# A minibinder against a RidA family protein

The binder covers a largely β-stranded surface of a RidA family protein from Alphaproteobacteria. It pairs backbone to backbone with two target strands and extends across neighboring aromatic and charged side chains.

Target sequence: MMSWKFALIGAALLCATALPAAAQRVVPPGQTIFFFSGTTADPLNPAIPAGSPGRMGDTVQQTDSALNKLQGMLAAKGLGFGDVVKATVFLVADPAKGGQMDFAGLNGEWAKRFGTTDQPNRPSRSAFQITQLPLPGALVEVELIAAKQMP

Starting binder: SSDDIVRIIFIDDDGDIFREVDYRTTSSRFTLTELSASEKRYRLTDSDGDQFIIELYFEGGKTRARITFVN

This is the structural model for those sequences.
């Protein structure tokens, strides 16, 4: 018996059991589900021309802006970050970080809004690097899914 | 009560509703499954096994949603 075959069978079983459970979120009955479209930052320095360095800010500044915008959009629907069940974050390489994505910068701003004393909810999050966002200079796009029982 | 309705609301990046769907079901529980984060594909399944696929996509300068019911 080749140990090889055991490893493949074991890996396949682990993948099957882990992937379905890790990819799911249960939504309580009677809730409204909100899909908030991917949101990018407002310009940090709007006087700088579109596409020019420094207009949009770095990953930290852009994450702060995008999350503040989403907080406002959530609030307009009677929601808060505590109602978020899933997040997706698209990251672009940050020139201020030697051309690498700034995952630590994202996480620093994220931790101010999720898993805090005042807001203990930590939604499931997919975060990954992409080559480019359509908006020139954008380094971060945040998509949120929220659920809440609405009157 | 509206406990037997699944309501799905889609918000654009300006904060405006661009799509709204109500689905009446006897199910008391729903599972949201991420099928692909990068392709923005999700599945919502009720406890009876009824499901629909949600796809978000960009077309004509706007975010759009496609919803497909699967029996």
């Amino acid at each position: 018996m080749m140990s090889w075959k055991f490893a493949l069978i074991g890996a396949a079983l682990l993948c099957a059991t882990a992937l379905p459970a890790a990819a799911q979120r249960v939504v309580p009955p009677g809730q409204t589900i909100f899909f908030f479209s991917g949101t990018t930052a407002d310009p940090l320095n709007p006087a700088i021309p579109a596409g020019s360095p420094g207009r949009m800010g770095d990953t930290v500044q852009q994450t702060d802006s995008a999350l503040n915008k989403l907080q406002g959009m959530l609030a307009a629907k009677g929601l808060g970050f505590g109602d978020v069940v899933k997040a997706t974050v698209f990251l672009v390489a940050d020139p201020a970080k030697g051309g690498q994505m700034d995952f630590a910068g994202l996480n620093g701003e994220w931790a101010k809004r999720f898993g805090t004393t005042d807001q203990p909810n930590r939604p499931s999050r997919s975060a990954f690097q992409i080559t480019q966002l359509p908006l020139p200079g954008a380094l971060v796009e945040v998509e949120l899914i929220a659920a809440k029982q609405m009157p | 009560s509206s406990d037997d309705i699944v309501r799905i609301i889609f918000i654009d990046d300006d904060g405006d509703i661009f799509r709204e769907v109500d689905y009446r079901t006897t199910s008391s529980r729903f599972t949201l499954t991420e099928l692909s984060a990068s392709e923005k594909r999700y599945r919502l399944t009720d406890s009876d096994g009824d499901q629909f696929i949600i796809e978000l996509y960009f077309e004509g300068g706007k975010t759009r949603a496609r919803i497909t019911f699967v029996n």

All structures and outcomes here come from computed models of the complex, and none is measured. Each trial is compared with the parent, the best design up to that point.

## R7K and K40A

Binder Arg7 rests on target Thr32, while binder Lys40 lies against target Phe90 and forms a salt bridge with Glu141. The pair is predicted to be harmful. Lys7 keeps the old contacts but Ala40 loses both, making position 40 the likelier cause.

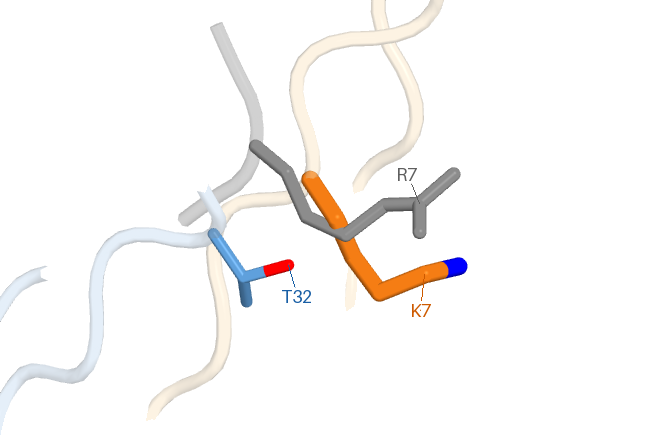
R7K beside target Thr32, with the old side chain gray, the new one orange and target residues blue. Each close-up shows one of several predicted models, with close polar atoms joined by dashes; the text follows the consensus of the predictions, so the two can differ.

## D14E, T31L and Y42K

Binder Asp14 grazes target Met73, and binder Thr31 meets target Gln24. Binder Tyr42 contacts target Phe35 and Ile145 and hydrogen-bonds to Glu143. These substitutions are predicted to be very harmful, leaving no reliable binding pose. Losing a ring that serves both greasy and polar neighbors is a plausible cause.

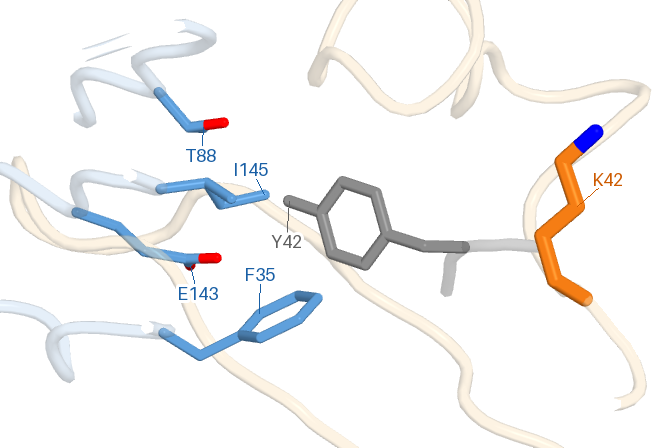
Y42K overlaid on the parent's pose, with target Phe35, Thr88, Glu143 and Ile145.

## R7W, T31S and L32M

Binder Arg7 and Thr31 touch target Thr32 and Gln24, respectively. Binder Leu32 pairs with the backbone of target Arg25 and leans on Ile145. The predicted effect is very harmful. Trp7 adds contacts, but the binder shifts and loses backbone bonds to target Arg25 and Val27, suggesting disrupted strand pairing.

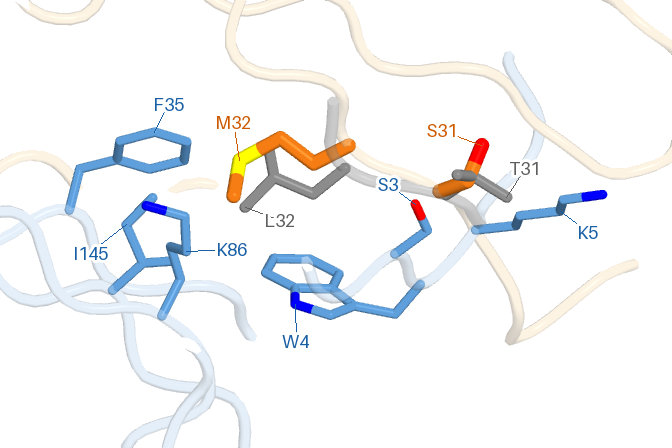
L32M and T31S near target Phe35, Lys86 and Ile145.

## R7P, I11L and F18Y

Binder Arg7 bonds to the backbone of target Ile33, binder Ile11 contacts target Phe36 and Lys77, and binder Phe18 skims target Ser37. The set is predicted to be harmless but brings no gain, so the parent stays. Pro7 and Leu11 preserve the strand pairing, which may matter more here than the exact side chains.

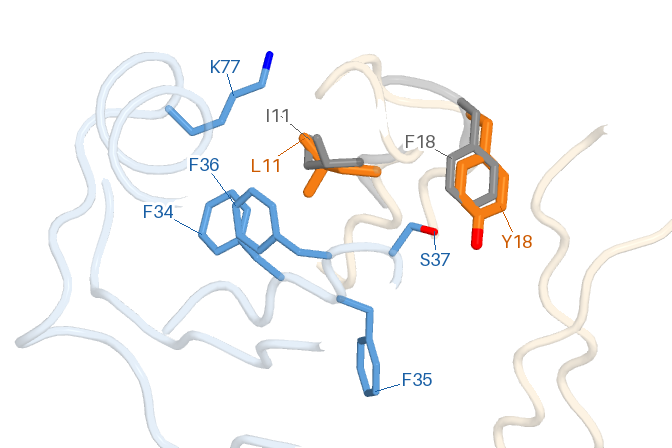
I11L and F18Y with target Phe34, Phe35, Phe36, Ser37 and Lys77.

## S2P, R7W and L32A

Binder Ser2 brushes target Gly30, while binder Arg7 and Leu32 rest on target Thr32 and Ile145, respectively. The combination is predicted to be very harmful, and no dependable pose emerges. Alanine may leave a hydrophobic gap, although bulky Trp7 is also suspect.

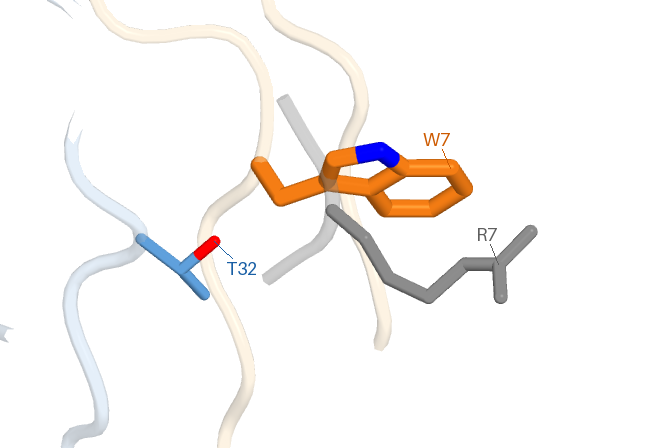
R7W beside target Thr32.

## R7K, I9Y and A37L

Binder Arg7 and Ile9 share target Thr32, with Ile9 also reaching target Phe34. Binder Ala37 sits against target Phe128. This trial is predicted to be very harmful. All three replacements keep their partners, though binder Glu34 loses its hydrogen bond to target Ser126. Crowding is possible, but the contacts do not explain so large a drop.

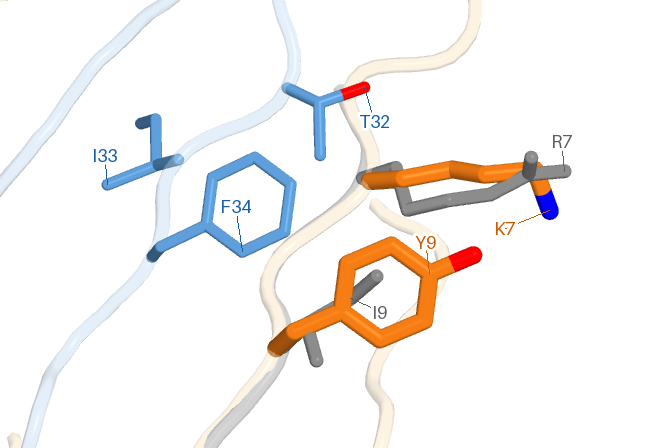
I9Y and R7K with target Thr32, Ile33 and Phe34.

## V6F and S38A

Binder Val6 only just reaches target Ile33, and binder Ser38 lies against target Phe128. The pair is predicted to be helpful, and both substitutions enter the parent. Phe6 now packs against target Ile33, while Ala38 offers the target's ring a methyl group without a hydroxyl. Either could improve the nonpolar fit.

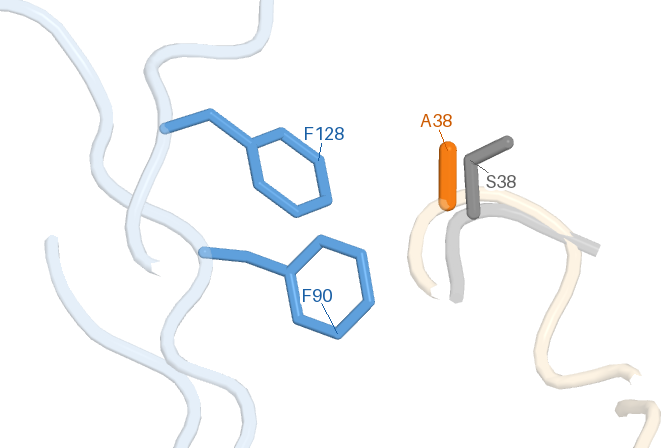
S38A with target Phe90 and Phe128.

## F10W, E34A and L56Q

Binder Phe10 and Leu56 both touch target Phe35. Binder Glu34 forms a salt bridge with target Lys86 and hydrogen-bonds to Ser126 and the Ala23 backbone. Together the changes are predicted to be harmful. The binder moves, Ala34 loses those bonds and Gln56 withdraws from target Phe35, so polar and hydrophobic losses may both contribute.

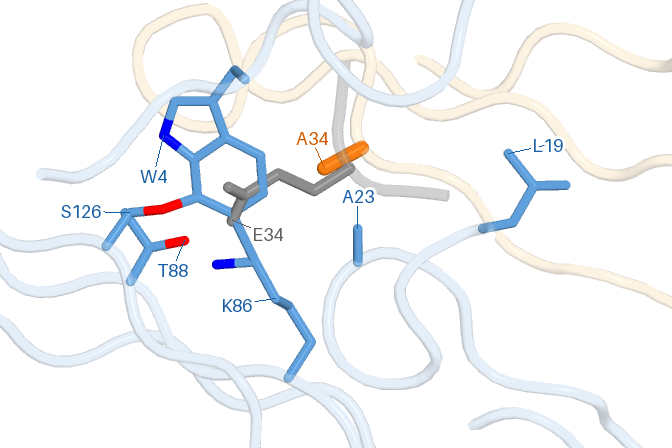
E34A near target Ala23, Lys86, Thr88 and Ser126.

## F30I, E34P and I54L

Binder Phe30 pairs with the backbone of target Val27, binder Glu34 holds target Lys86 and Ser126, and binder Ile54 touches target Phe35. The result is predicted to be very harmful. In a shifted pose, binder Glu39 takes over both of those polar partners, but contacts with target Phe128 and Glu141 disappear. Proline, lacking both a carboxylate and a backbone NH, probably disturbs this strand.

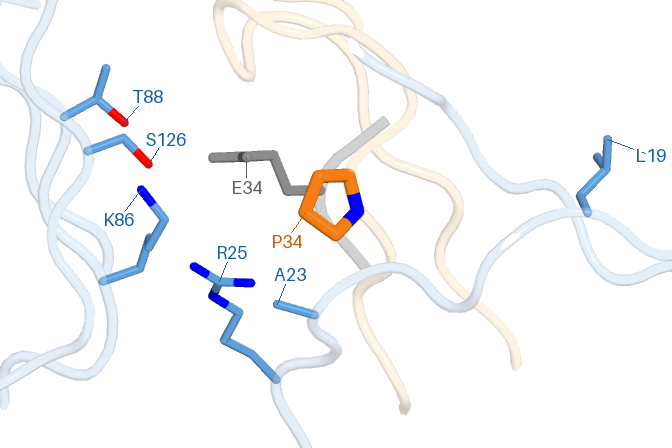
E34P near target Ala23, Arg25, Lys86 and Ser126.

## F6A, R29E and F30L

Binder Phe6, Arg29 and Phe30 meet target Ile33, Val26 and Val27, respectively. The substitutions are predicted to be harmless, with no advantage, and are not kept. Ala6 loses contact, while Glu29 and Leu30 retain theirs. Neither aromatic ring, nor the positive charge, appears essential.

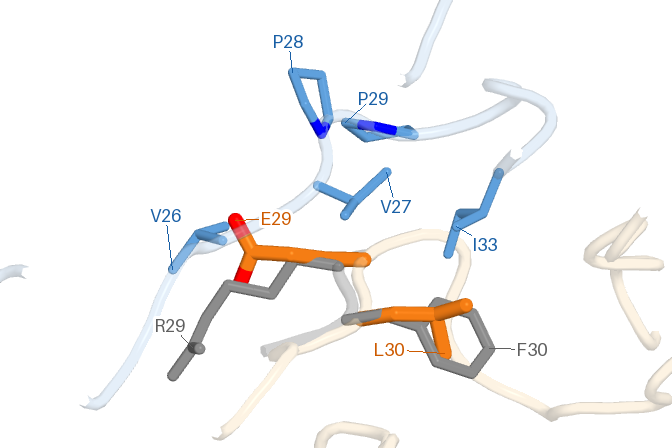
R29E and F30L with target Val26, Val27, Pro28, Pro29 and Ile33.

## L32H and A37V

Binder Leu32 nestles against target Ile33 and Ile145, and binder Ala37 against target Phe128. This pair is predicted to be very harmful, with no trustworthy pose. Polar histidine may suit the greasy site poorly, and valine may be too large beside the target's ring.

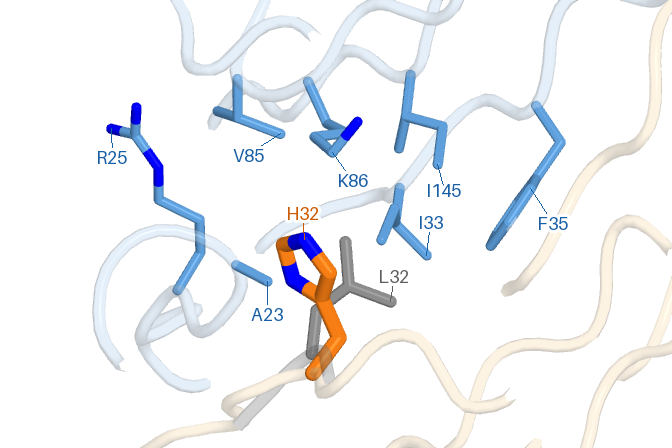
L32H overlaid on the parent's pose, near target Ile33, Phe35, Lys86 and Ile145.

## F18R, E34S and L35M

Binder Phe18 and Leu35 lightly touch target Ser37 and Leu19, respectively, while binder Glu34 engages target Lys86 and Ser126. The prediction is again very harmful. The pose changes, Arg18 and Met35 make no lasting contact, and Ser34 scarcely reaches target Lys86. A short, uncharged side chain apparently cannot stand in for glutamate.

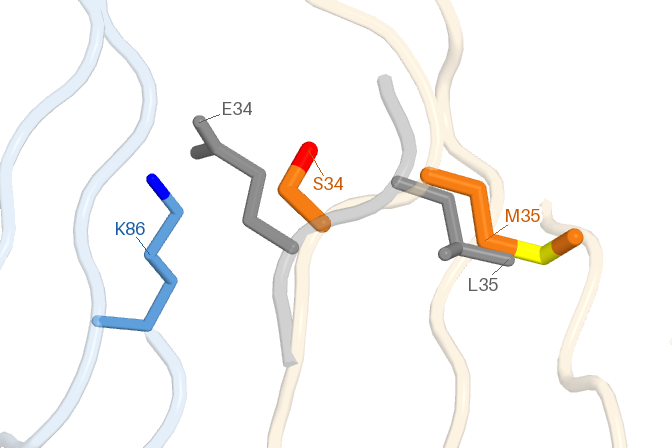
E34S and L35M with target Lys86.

## D13L and R29I

Binder Asp13 hovers near target Ser37, Gly38, Thr39 and Met73, and binder Arg29 rests on target Val26. The pair is predicted to be neutral, leaving the parent unchanged. Leu13 settles on target Ser37 and Ile29 switches to target Pro29. Added hydrophobicity in these loops seems to offer little.

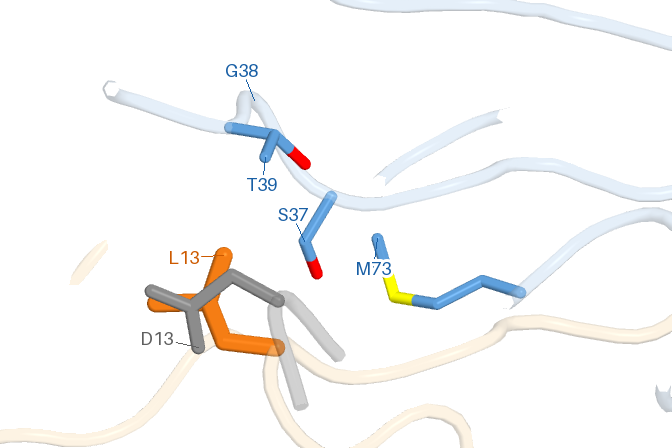
D13L with target Ser37, Gly38, Thr39 and Met73.

## F30L and T63S

Binder Phe30 bonds to the backbone of target Val27, and binder Thr63 leans on target Ser37. These substitutions are predicted to be helpful, and both are carried forward. Leu30 keeps the pairing, Ser63 hydrogen-bonds to target Ser37, and binder Phe6 moves from target Ile33 to Pro28 and Pro29. F30L and a hydrogen bond from position 63 have each appeared in neutral trials, so neither clearly explains the gain.

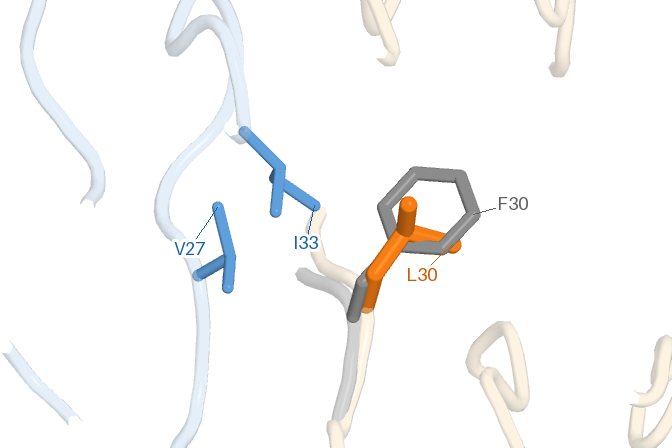
F30L with target Val27 and Ile33.

## I5F and F18Q

Binder Ile5 and Phe18 make only glancing contact with target Gly30 and Ser37, respectively. Replacing them is predicted to be harmful. The binder shifts and gains backbone bonds to target Gly30 and Gln31, while binder Ile17 leaves target Lys77. The cause is unclear, but extra backbone bonds evidently guarantee no improvement.

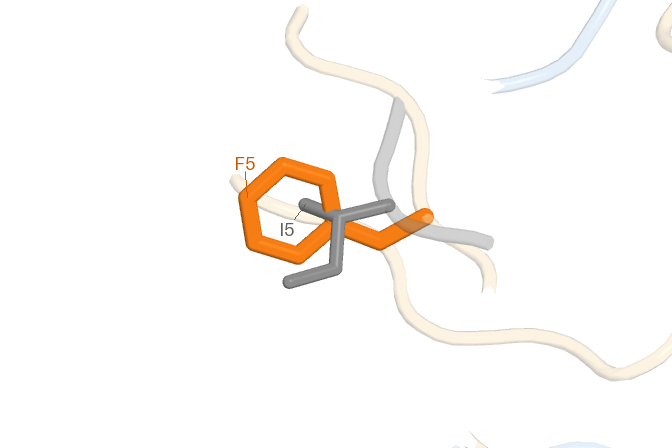
I5F, with no target residue close enough to be drawn.

## R7Y and K40H

Binder Arg7 lies on target Thr32, and binder Lys40 bridges to target Glu141 beside Phe90. This combination is predicted to be harmful. The pose shifts, and Tyr7 adds a backbone bond to target Gln31. His40 keeps target Phe90 but trades the salt bridge for a hydrogen bond to Glu143. Mostly uncharged histidine is probably a weaker partner for these acids.

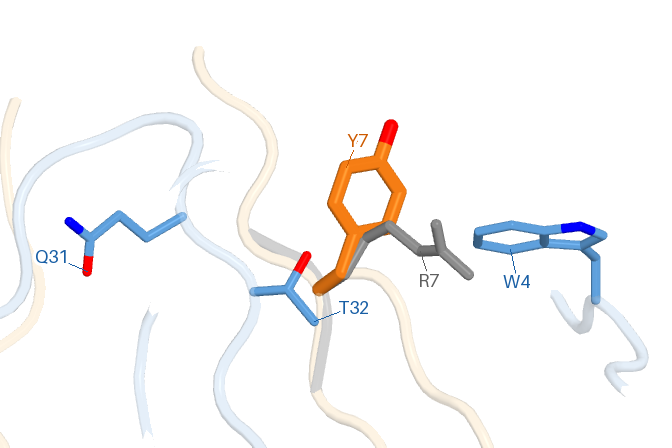
R7Y with target Trp4, Gln31 and Thr32.

## D4H, K40R and F58R

Binder Asp4 grazes target Pro29, binder Lys40 contacts target Phe90 and Glu141, and binder Phe58 has no consistent target partner. The set is predicted to be helpful, and all three join the parent. His4 packs against target Pro29, and Arg58 hydrogen-bonds to the backbone of target Gly38. Arg40 keeps target Phe90 and forms salt bridges with both Glu141 and Glu143. Its broad guanidinium group plausibly suits the paired acids, though its contribution is not isolated.

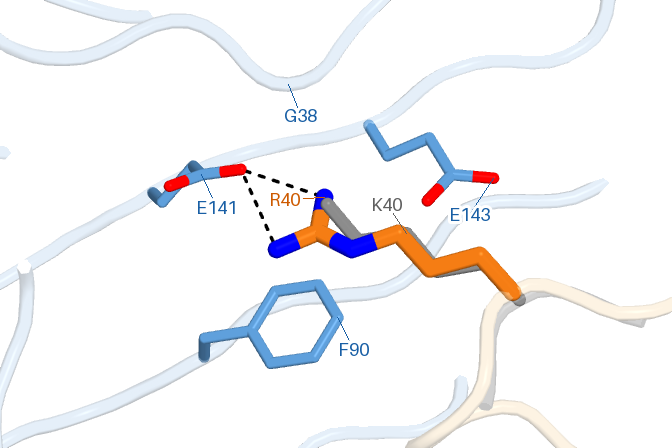
K40R with target Gly38, Phe90, Glu141 and Glu143.

## R40M and Y42M

Binder Arg40 bridges target Glu141 and Glu143, while binder Tyr42 hydrogen-bonds to target Thr88 and Glu143. The double substitution is predicted to be very harmful. The methionines still touch target Phe90, Phe35 and Ile145, but all those polar bonds vanish. Hydrophobic contact alone seems insufficient here.

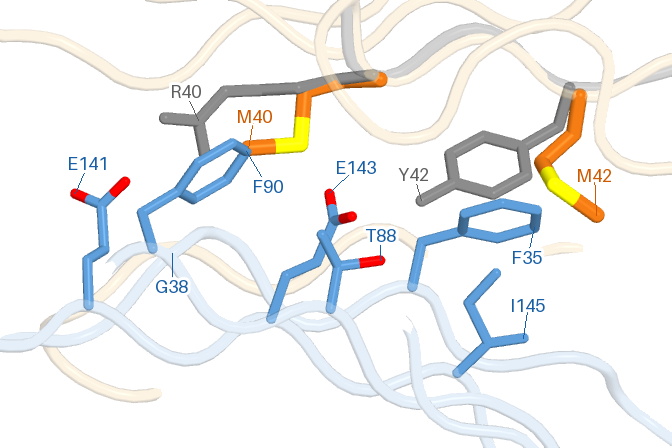
Y42M and R40M with target Phe35, Thr88, Phe90, Glu141, Glu143 and Ile145.

## The resulting design

The best design carries D4H, V6F, F30L, S38A, K40R, F58R and T63S. It is predicted to bind far better than the starting binder, with a confidently modelled interface.

Final binder: SSDHIFRIIFIDDDGDIFREVDYRTTSSRLTLTELSAAERRYRLTDSDGDQFIIELYREGGKSRARITFVN

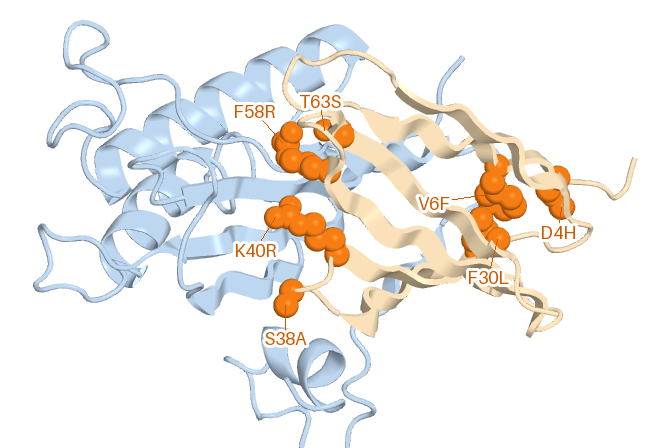
The whole final complex, with the target pale blue, the binder pale orange and side chains that differ from the start as orange spheres.

## What the target wants from a binder

The predictions favor two paired strands: binder positions 7, 9 and 11 along target Ile33 to Ser37, and binder positions 30 and 32 along target Arg25 to Val27. Binder Ile8, Phe10, Ile54 and Leu56 provide a hydrophobic surface for target Phe35.

Because substitutions always come in groups, side-chain preferences remain inferences. The models favor leucine at binder position 32 against target Ile145, and glutamate at 34 for target Lys86 and Ser126. They favor small residues at 37 and 38 against target Phe128. Position 40 suits a long cation, with arginine reaching both target Glu141 and Glu143, and position 42 suits tyrosine, which combines packing with hydrogen bonding.

Binder positions 6, 13 and 29 look more forgiving. The predictions argue against removing the charges at 34 and 40, replacing Leu32 or Tyr42, enlarging Ala37 and, less clearly, placing a bulky aromatic residue at position 7.